Interviewer: The target is an XkdW family protein from Bacillus: MIIYDAIMYKYPNAIPNQDFEIRAENGNVYISKWNLSESAPSQEELELWWEESQQYPAYIDEDPLKTLGEQLSQERIARKKIERANQTMENELAALKLELFHLKGGQEK

The starting antibody Fv is: VH: EVQLLESGGGLVQPGGSLRLSCAASGFTFDFPYMGWVRQAPGKGLEWVSSIHQYVNEIYYADSVKGRFTISRDNSKNTLYLQMNSLRAEDTAVYYCAKRPPYGRGYYRIYWGQGTLVTVSS VL: DIQMTQSPSSLSASVGDRVTITCRASQYIGRALNWYQQKPGKAPKLLIYSASRLQSGVPSRFSGSGSGTDFTLTISSLQPEDFATYYCQQYYTYLYTFGQGTKVEIK

Backbone model:
Amino acid sequence: MIIYDAIMYKYPNAIPNQDFEIRAENGNVYISKWNLSESAPSQEELELWWEESQQYPAYIDEDPLKTLGEQLSQERIARKKIERANQTMENELAALKLELFHLKGGQEK
Amino acid sequence: EVQLLESGGGLVQPGGSLRLSCAASGFTFDFPYMGWVRQAPGKGLEWVSSIHQYVNEIYYADSVKGRFTISRDNSKNTLYLQMNSLRAEDTAVYYCAKRPPYGRGYYRIYWGQGTLVTVSS
Amino acid sequence: DIQMTQSPSSLSASVGDRVTITCRASQYIGRALNWYQQKPGKAPKLLIYSASRLQSGVPSRFSGSGSGTDFTLTISSLQPEDFATYYCQQYYTYLYTFGQGTKVEIK
């Protein structure tokens, strides 16, 4: 499980690299610093928080104000519709090139 | 909604280099987790590399270790892939992938449209 | 690295059939599993997240189940638009991995 996500689920107002720090050494990921007033979580607590976070849709079941914030973000994205029309055409072109590439079996070397 | 745009793909000779970039447009989050996914013709999807803002480790697939370098510019929320010593088997569509922080799309990965890299004589 | 093994590699089925695809992780991943659909020439589309949760806009004929190491994607009544390749993908570790894919062909 991803320790960063478990902590941010439990403490959504925590500031990474100030309230806690995470390090990875030789594939081992661990909490290297804990500055919150609550006790540092055990591995069992982190696993439980991770499992809980997997059960909640982050923006559907949360505060309506957070949902409105995501909708505002989507509306701002819609203002760039013209710019993204070019991206959509480029994506379709890339998809067609990929389809041709797969149909040709990578003939060009 | 967030949209991802890859660039830097093209035709290159074996042994050559390319640098891919991925920019986000629209209202953007901080993306703590970013990565590159590729798909060779007629083949499946492969995660080639990932980077996390708050974890000091970078991950590579064995097939690209030592040849590819992932990096990010957090001020621009931009992701890069430097590809060196390219081989024919690196020919693929390369997708940028980014995951928002918790609370902004429940573990959803945002995908770019892909950029084609062709390694051929 | 967590290896994801899908079964079968391909299948042929008729419209209306019930289709089941399995995915096995090489180690415990809890419910940290996505299912994707990819049609030729398109980017992958998320169907199922957190092993069993249906993504918005995905038809209810798609369902997912499982936890731990063994997972299943089910299409209750196959439709012509469902011919595609399906991938499982774990997000339990910092390096995500995909299954090799399952190609579904309509008879």

Designer: All structures and binding changes here are computed predictions, not measurements.

Interviewer: Numbering each chain sequentially, does VH G103R with VL R53F/Y92R change the hold on the target?

Designer: Yes, the predicted hold improves, and this mutant becomes the template. In CDR-H3, R103 reaches target I60. In CDR-L2, F53 trades a hydrogen bond to target Q55 for contact spanning Q55, Y56 and P57. In CDR-L3, R92 keeps target M1 and W50 and adds a salt bridge to E47. The binder also repositions, so no single swap gets the credit.

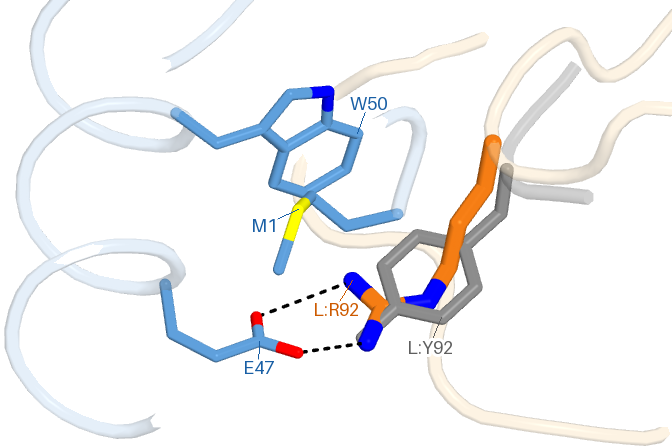
VL Y92R beside target M1, E47 and W50, with the old side chain gray, the new orange and the target blue. Here and below, any dashes link polar atoms that lie close in one sampled model; some don't hold up in repeat predictions, and the text doesn't count them.

Interviewer: Would VL F53N/R92Y compromise the hold?

Designer: Yes, predicted binding weakens. The small, polar N53 only grazes target P57, Y92 cannot form the salt bridge, and the binder shifts. Either loss could matter.

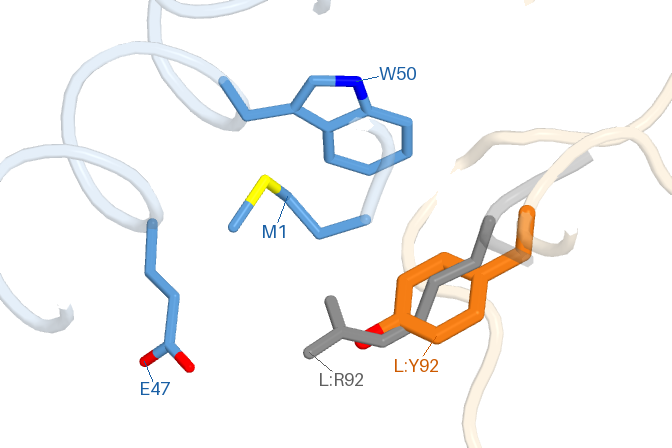
VL R92Y with target M1, E47 and W50.

Interviewer: If I skip VL Y96F, do I miss a better binder?

Designer: No, it is predicted to bind about the same. Either ring just brushes target I2, so the hydroxyl seems dispensable.

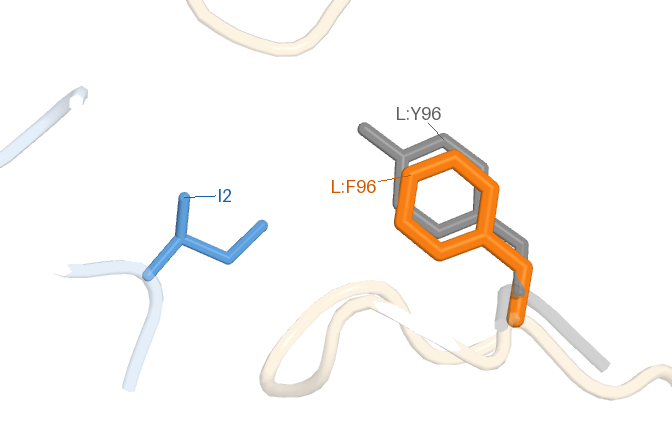
VL Y96F near target I2, with the old binder overlaid on the new pose.

Interviewer: Is binding better with VH Y102P/Y106G?

Designer: Yes, the model favors it, and it becomes the template. Y102 lay against target M8, Y9 and S53, whereas proline meets D5. G106 gives up most contact with target A58. Meanwhile, VH R103 gains target Y9 and P12, including a hydrogen bond to the Y9 backbone. Removing two bulky rings may let CDR-H3 settle differently.

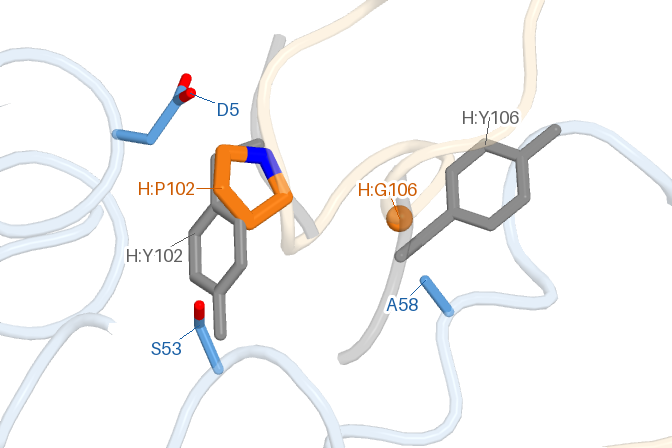
VH Y102P/Y106G near target D5, S53 and A58, with the old binder overlaid on the new pose.

Interviewer: Does VH R104E with VL Y96F hold on any differently?

Designer: Not in the prediction. Reversing the charge replaces a salt bridge to target E70 with one to K81 and adds contact with Q74, perhaps an even exchange. F96 remains marginal to target I2.

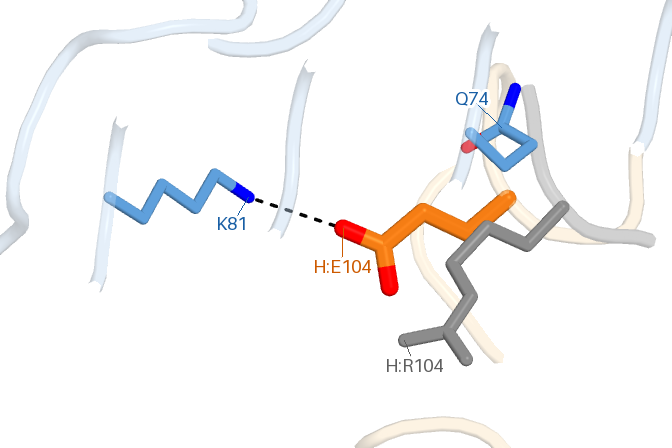
VH R104E near target Q74 and K81, with the old binder overlaid on the new pose.

Interviewer: Would VH R104E alone loosen the grip?

Designer: Unlikely; the expected hold stays the same. Again target K81 replaces E70 as the partner, suggesting that either charge can find a match here.

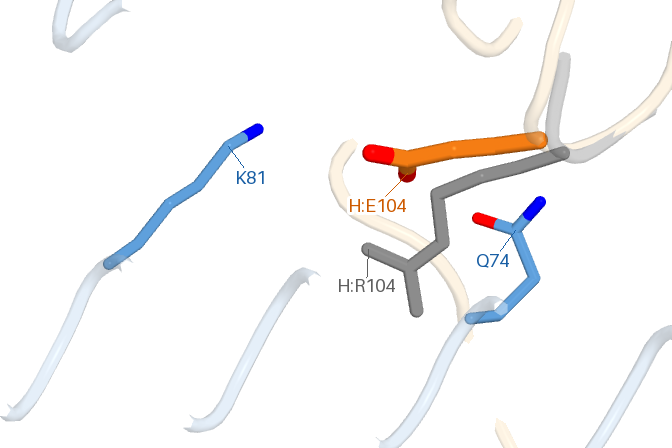
VH R104E alone near target Q74 and K81, with the old binder overlaid on the new pose.

Interviewer: Would passing over VH V55W with VL Q55Y/R92L cost me a better binder?

Designer: No, predicted binding declines. In CDR-H2, W55 adds target Y4 to its I22 contact, and VL Y55 reaches target A58. But L92 loses the salt bridge to target E47 and the backbone hydrogen bond to M1. The added aromatic contact apparently doesn't compensate, though the culprit is uncertain.

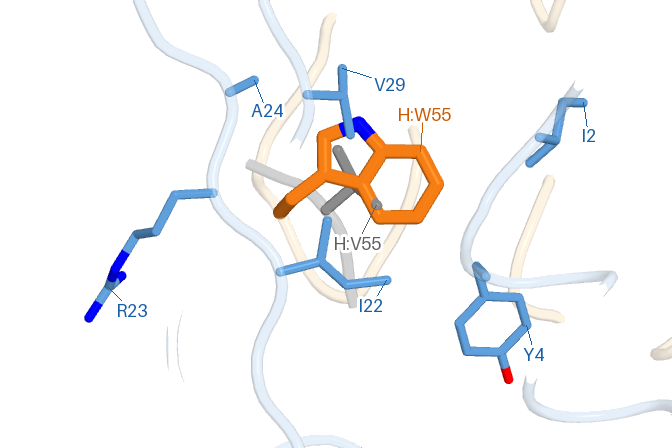
VH V55W among target I2, Y4, I22, R23, A24 and V29.

Interviewer: Does VH F29S/R103S with VL R92Y bind better?

Designer: No, it is modelled as worse. S29, in CDR-H1, loses target T67. The short S103 gives up the hydrogen bond to target Y9 and only skims P12. Y92 touches target W50 but lacks the salt bridge, and the binder moves.

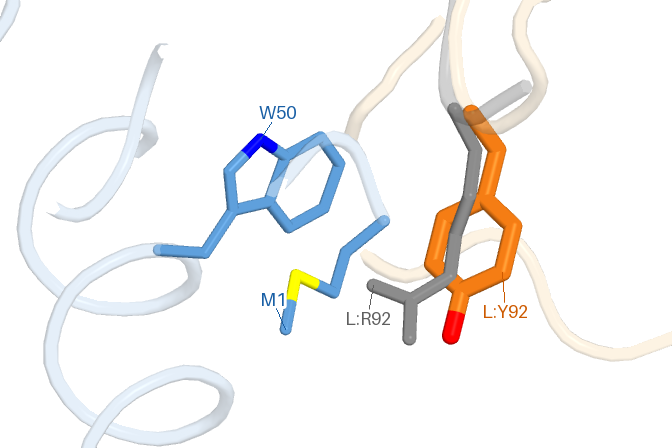
VL R92Y near target M1 and W50, with the old binder overlaid on the new pose.

Interviewer: What happens to the hold with VH R103Y and VL A32S/R92Y?

Designer: It slips in the prediction. Y103 lies against target M8 and P12 but loses Y9 and Y56. In CDR-L1, the more polar S32 loosens contact with target W50, and Y92 again forfeits E47. Both mutants replacing R103 fare worse, but both also replace R92.

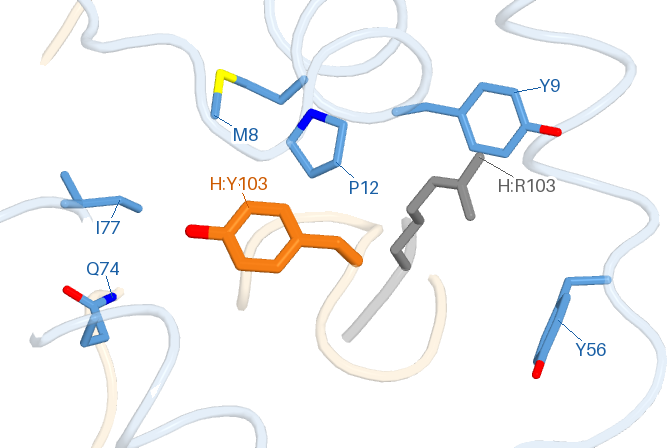
VH R103Y among target M8, Y9, P12, Y56, Q74 and I77.

Interviewer: Is VH Y107S/Y110F likely to compromise binding?

Designer: Yes, the computed hold weakens. Y107 rests against target D5, S53 and Q54, hydrogen-bonding to the last two, while serine scarcely reaches Q54. Position 110 has no steady contact either way, so losing Y107 is the likelier cause.

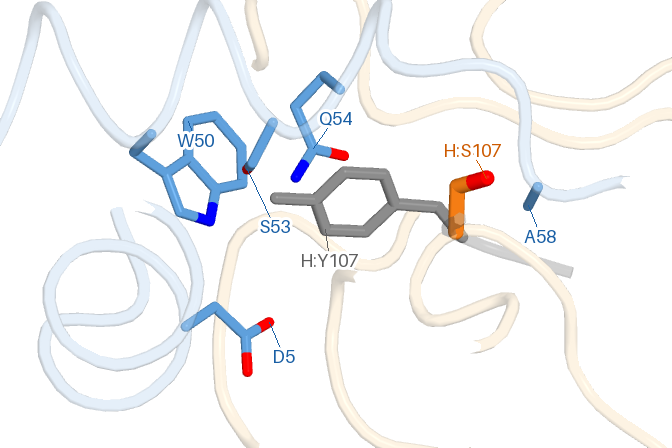
VH Y107S with target D5, W50, S53, Q54 and A58.

Interviewer: Suppose I leave out VL Y94N. Am I missing an improvement?

Designer: No, expected binding is similar. Asparagine keeps target I2 but loses V29, while VL R92 gains a salt bridge to target E51, possibly offsetting that.

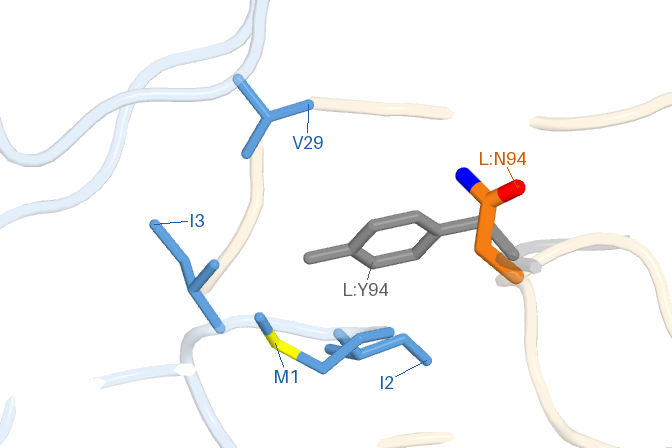
VL Y94N with target M1, I2, I3 and V29.

Interviewer: Does VH Y54V improve binding?

Designer: No, it is predicted to be about equal. Valine still meets target Y4 and P16, so a smaller nonpolar surface seems sufficient.

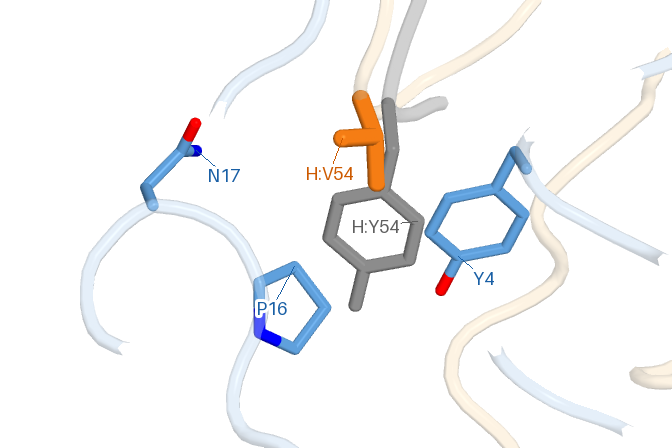
VH Y54V with target Y4, P16 and N17.

Interviewer: If we swap in VH F27M, does the hold change?

Designer: Not appreciably in the model. Methionine loses the ring's contact with target T67, which suggests that contact contributes little.

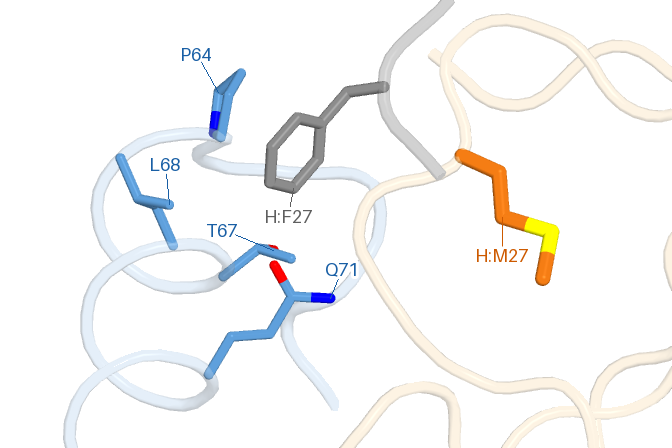
VH F27M with target P64, T67, L68 and Q71.

Interviewer: Would VL Y91G weaken the hold?

Designer: Unlikely; the predicted hold tightens, making this the template. Tyrosine touched and hydrogen-bonded to target Q54, whereas glycine makes no steady contact. VH Y107 loses its bond to Q54 too. The contacts don't explain the gain, though relief of crowding or a freer CDR-L3 backbone is conceivable.

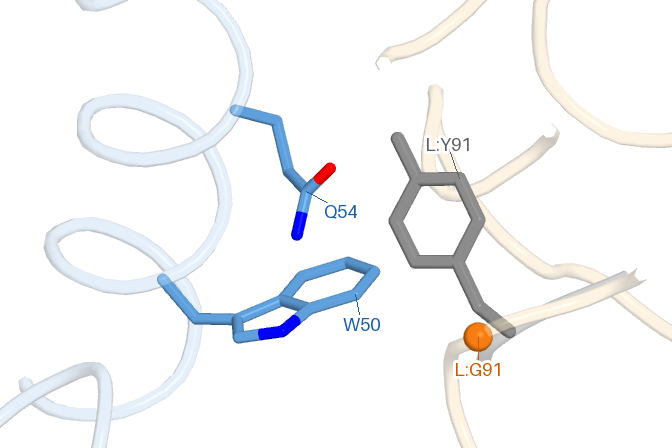
VL Y91G with target W50 and Q54.

Interviewer: Would omitting VH R104E with VL R92Y mean overlooking a better binder?

Designer: No, the prediction is about level. R104 now has only glancing contacts, and glutamate pairs with target K81. Y92 keeps target M1 and W50 but loses E47, so one salt bridge might be replacing another.

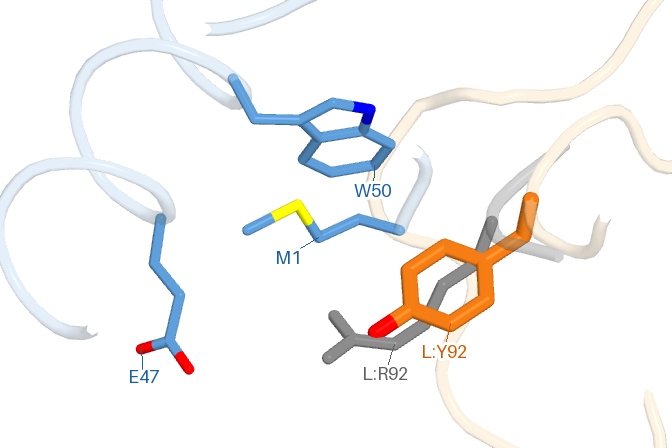
VL R92Y, from the double mutant, with target M1, E47 and W50.

Interviewer: Is binding any better with VL R92Y alone?

Designer: No, it is computed to be about the same, even without a replacement salt bridge. Tyrosine keeps target M1 and W50, and new hydrogen bonds appear elsewhere, including VH R108 to the target A58 backbone. The E47 pairing is dispensable in this template, which cautions against blaming the earlier declines on position 92 alone.

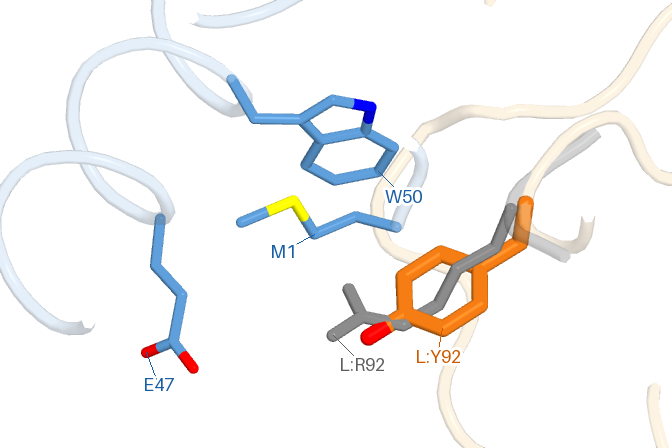
VL R92Y alone with target M1, E47 and W50.

Interviewer: Does VH Y54F/P102G with VL Y49E alter the hold?

Designer: Yes, it loses hold in the model. F54 retains target Y4 and P16, and the framework residue E49 stays peripheral, as tyrosine was. G102 loses target Y9 and most contact with D5, the binder shifts, and VH R103 loses its bond to target Y9. Proline may have been bracing the loop, but this mutant doesn't isolate that.

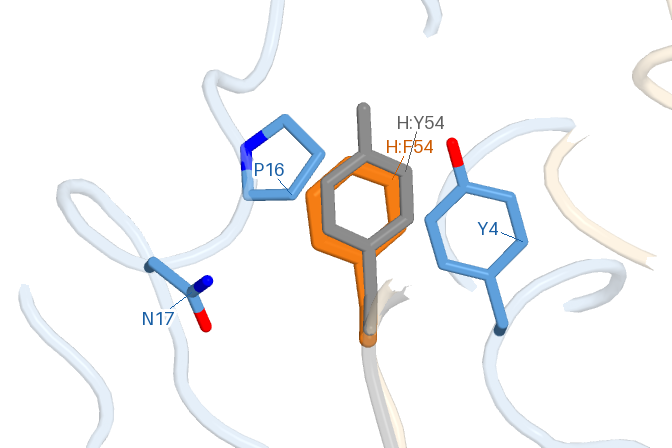
VH Y54F near target Y4, P16 and N17, with the old binder overlaid on the new pose.

Interviewer: Which design comes out best?

Designer: The one carrying VH Y102P/G103R/Y106G and VL R53F/Y91G/Y92R. It is predicted to bind far better than the start, with moderate confidence in the interface.

Its sequence is: VH: EVQLLESGGGLVQPGGSLRLSCAASGFTFDFPYMGWVRQAPGKGLEWVSSIHQYVNEIYYADSVKGRFTISRDNSKNTLYLQMNSLRAEDTAVYYCAKRPPPRRGGYRIYWGQGTLVTVSS VL: DIQMTQSPSSLSASVGDRVTITCRASQYIGRALNWYQQKPGKAPKLLIYSASFLQSGVPSRFSGSGSGTDFTLTISSLQPEDFATYYCQQGRTYLYTFGQGTKVEIK

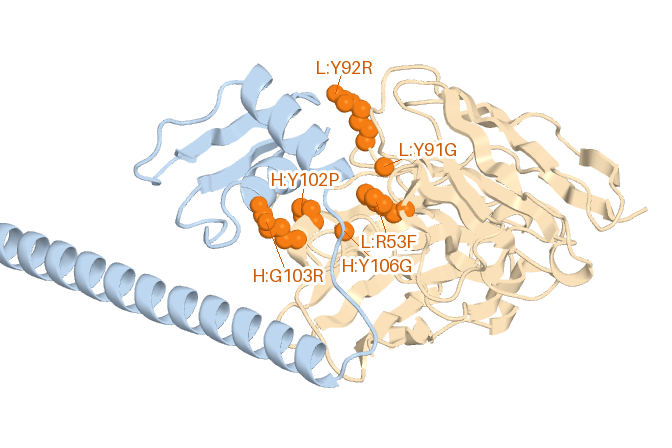
The final complex, with the target pale blue, the binder pale orange and the changed side chains as orange spheres.

Interviewer: What does this target want from a binder?

Designer: The predictions favor a CDR-H3 with proline at 102 against target D5 and Y9, a long hydrogen-bond donor at 103 reaching the Y9 backbone, glycine at 106, and tyrosine at 107 against S53 and Q54. That evidence comes from combined swaps. VH R99 also pairs with target D5, though no mutant tests it.

In VL, they favor glycine at 91, the only gain traced to one swap, an aromatic at 53 beside target Q55, and arginine or tyrosine at 92 covering target M1 and W50. VH 54 accepts tyrosine or valine against target Y4 and P16, and VH 104 takes either charge.

Avoid serine at VH 107, and be wary of replacing VH P102, VH R103 or VL F53, since every mutant doing so is predicted to bind worse. Extra bulk and extra contacts don't reliably improve the predicted fit.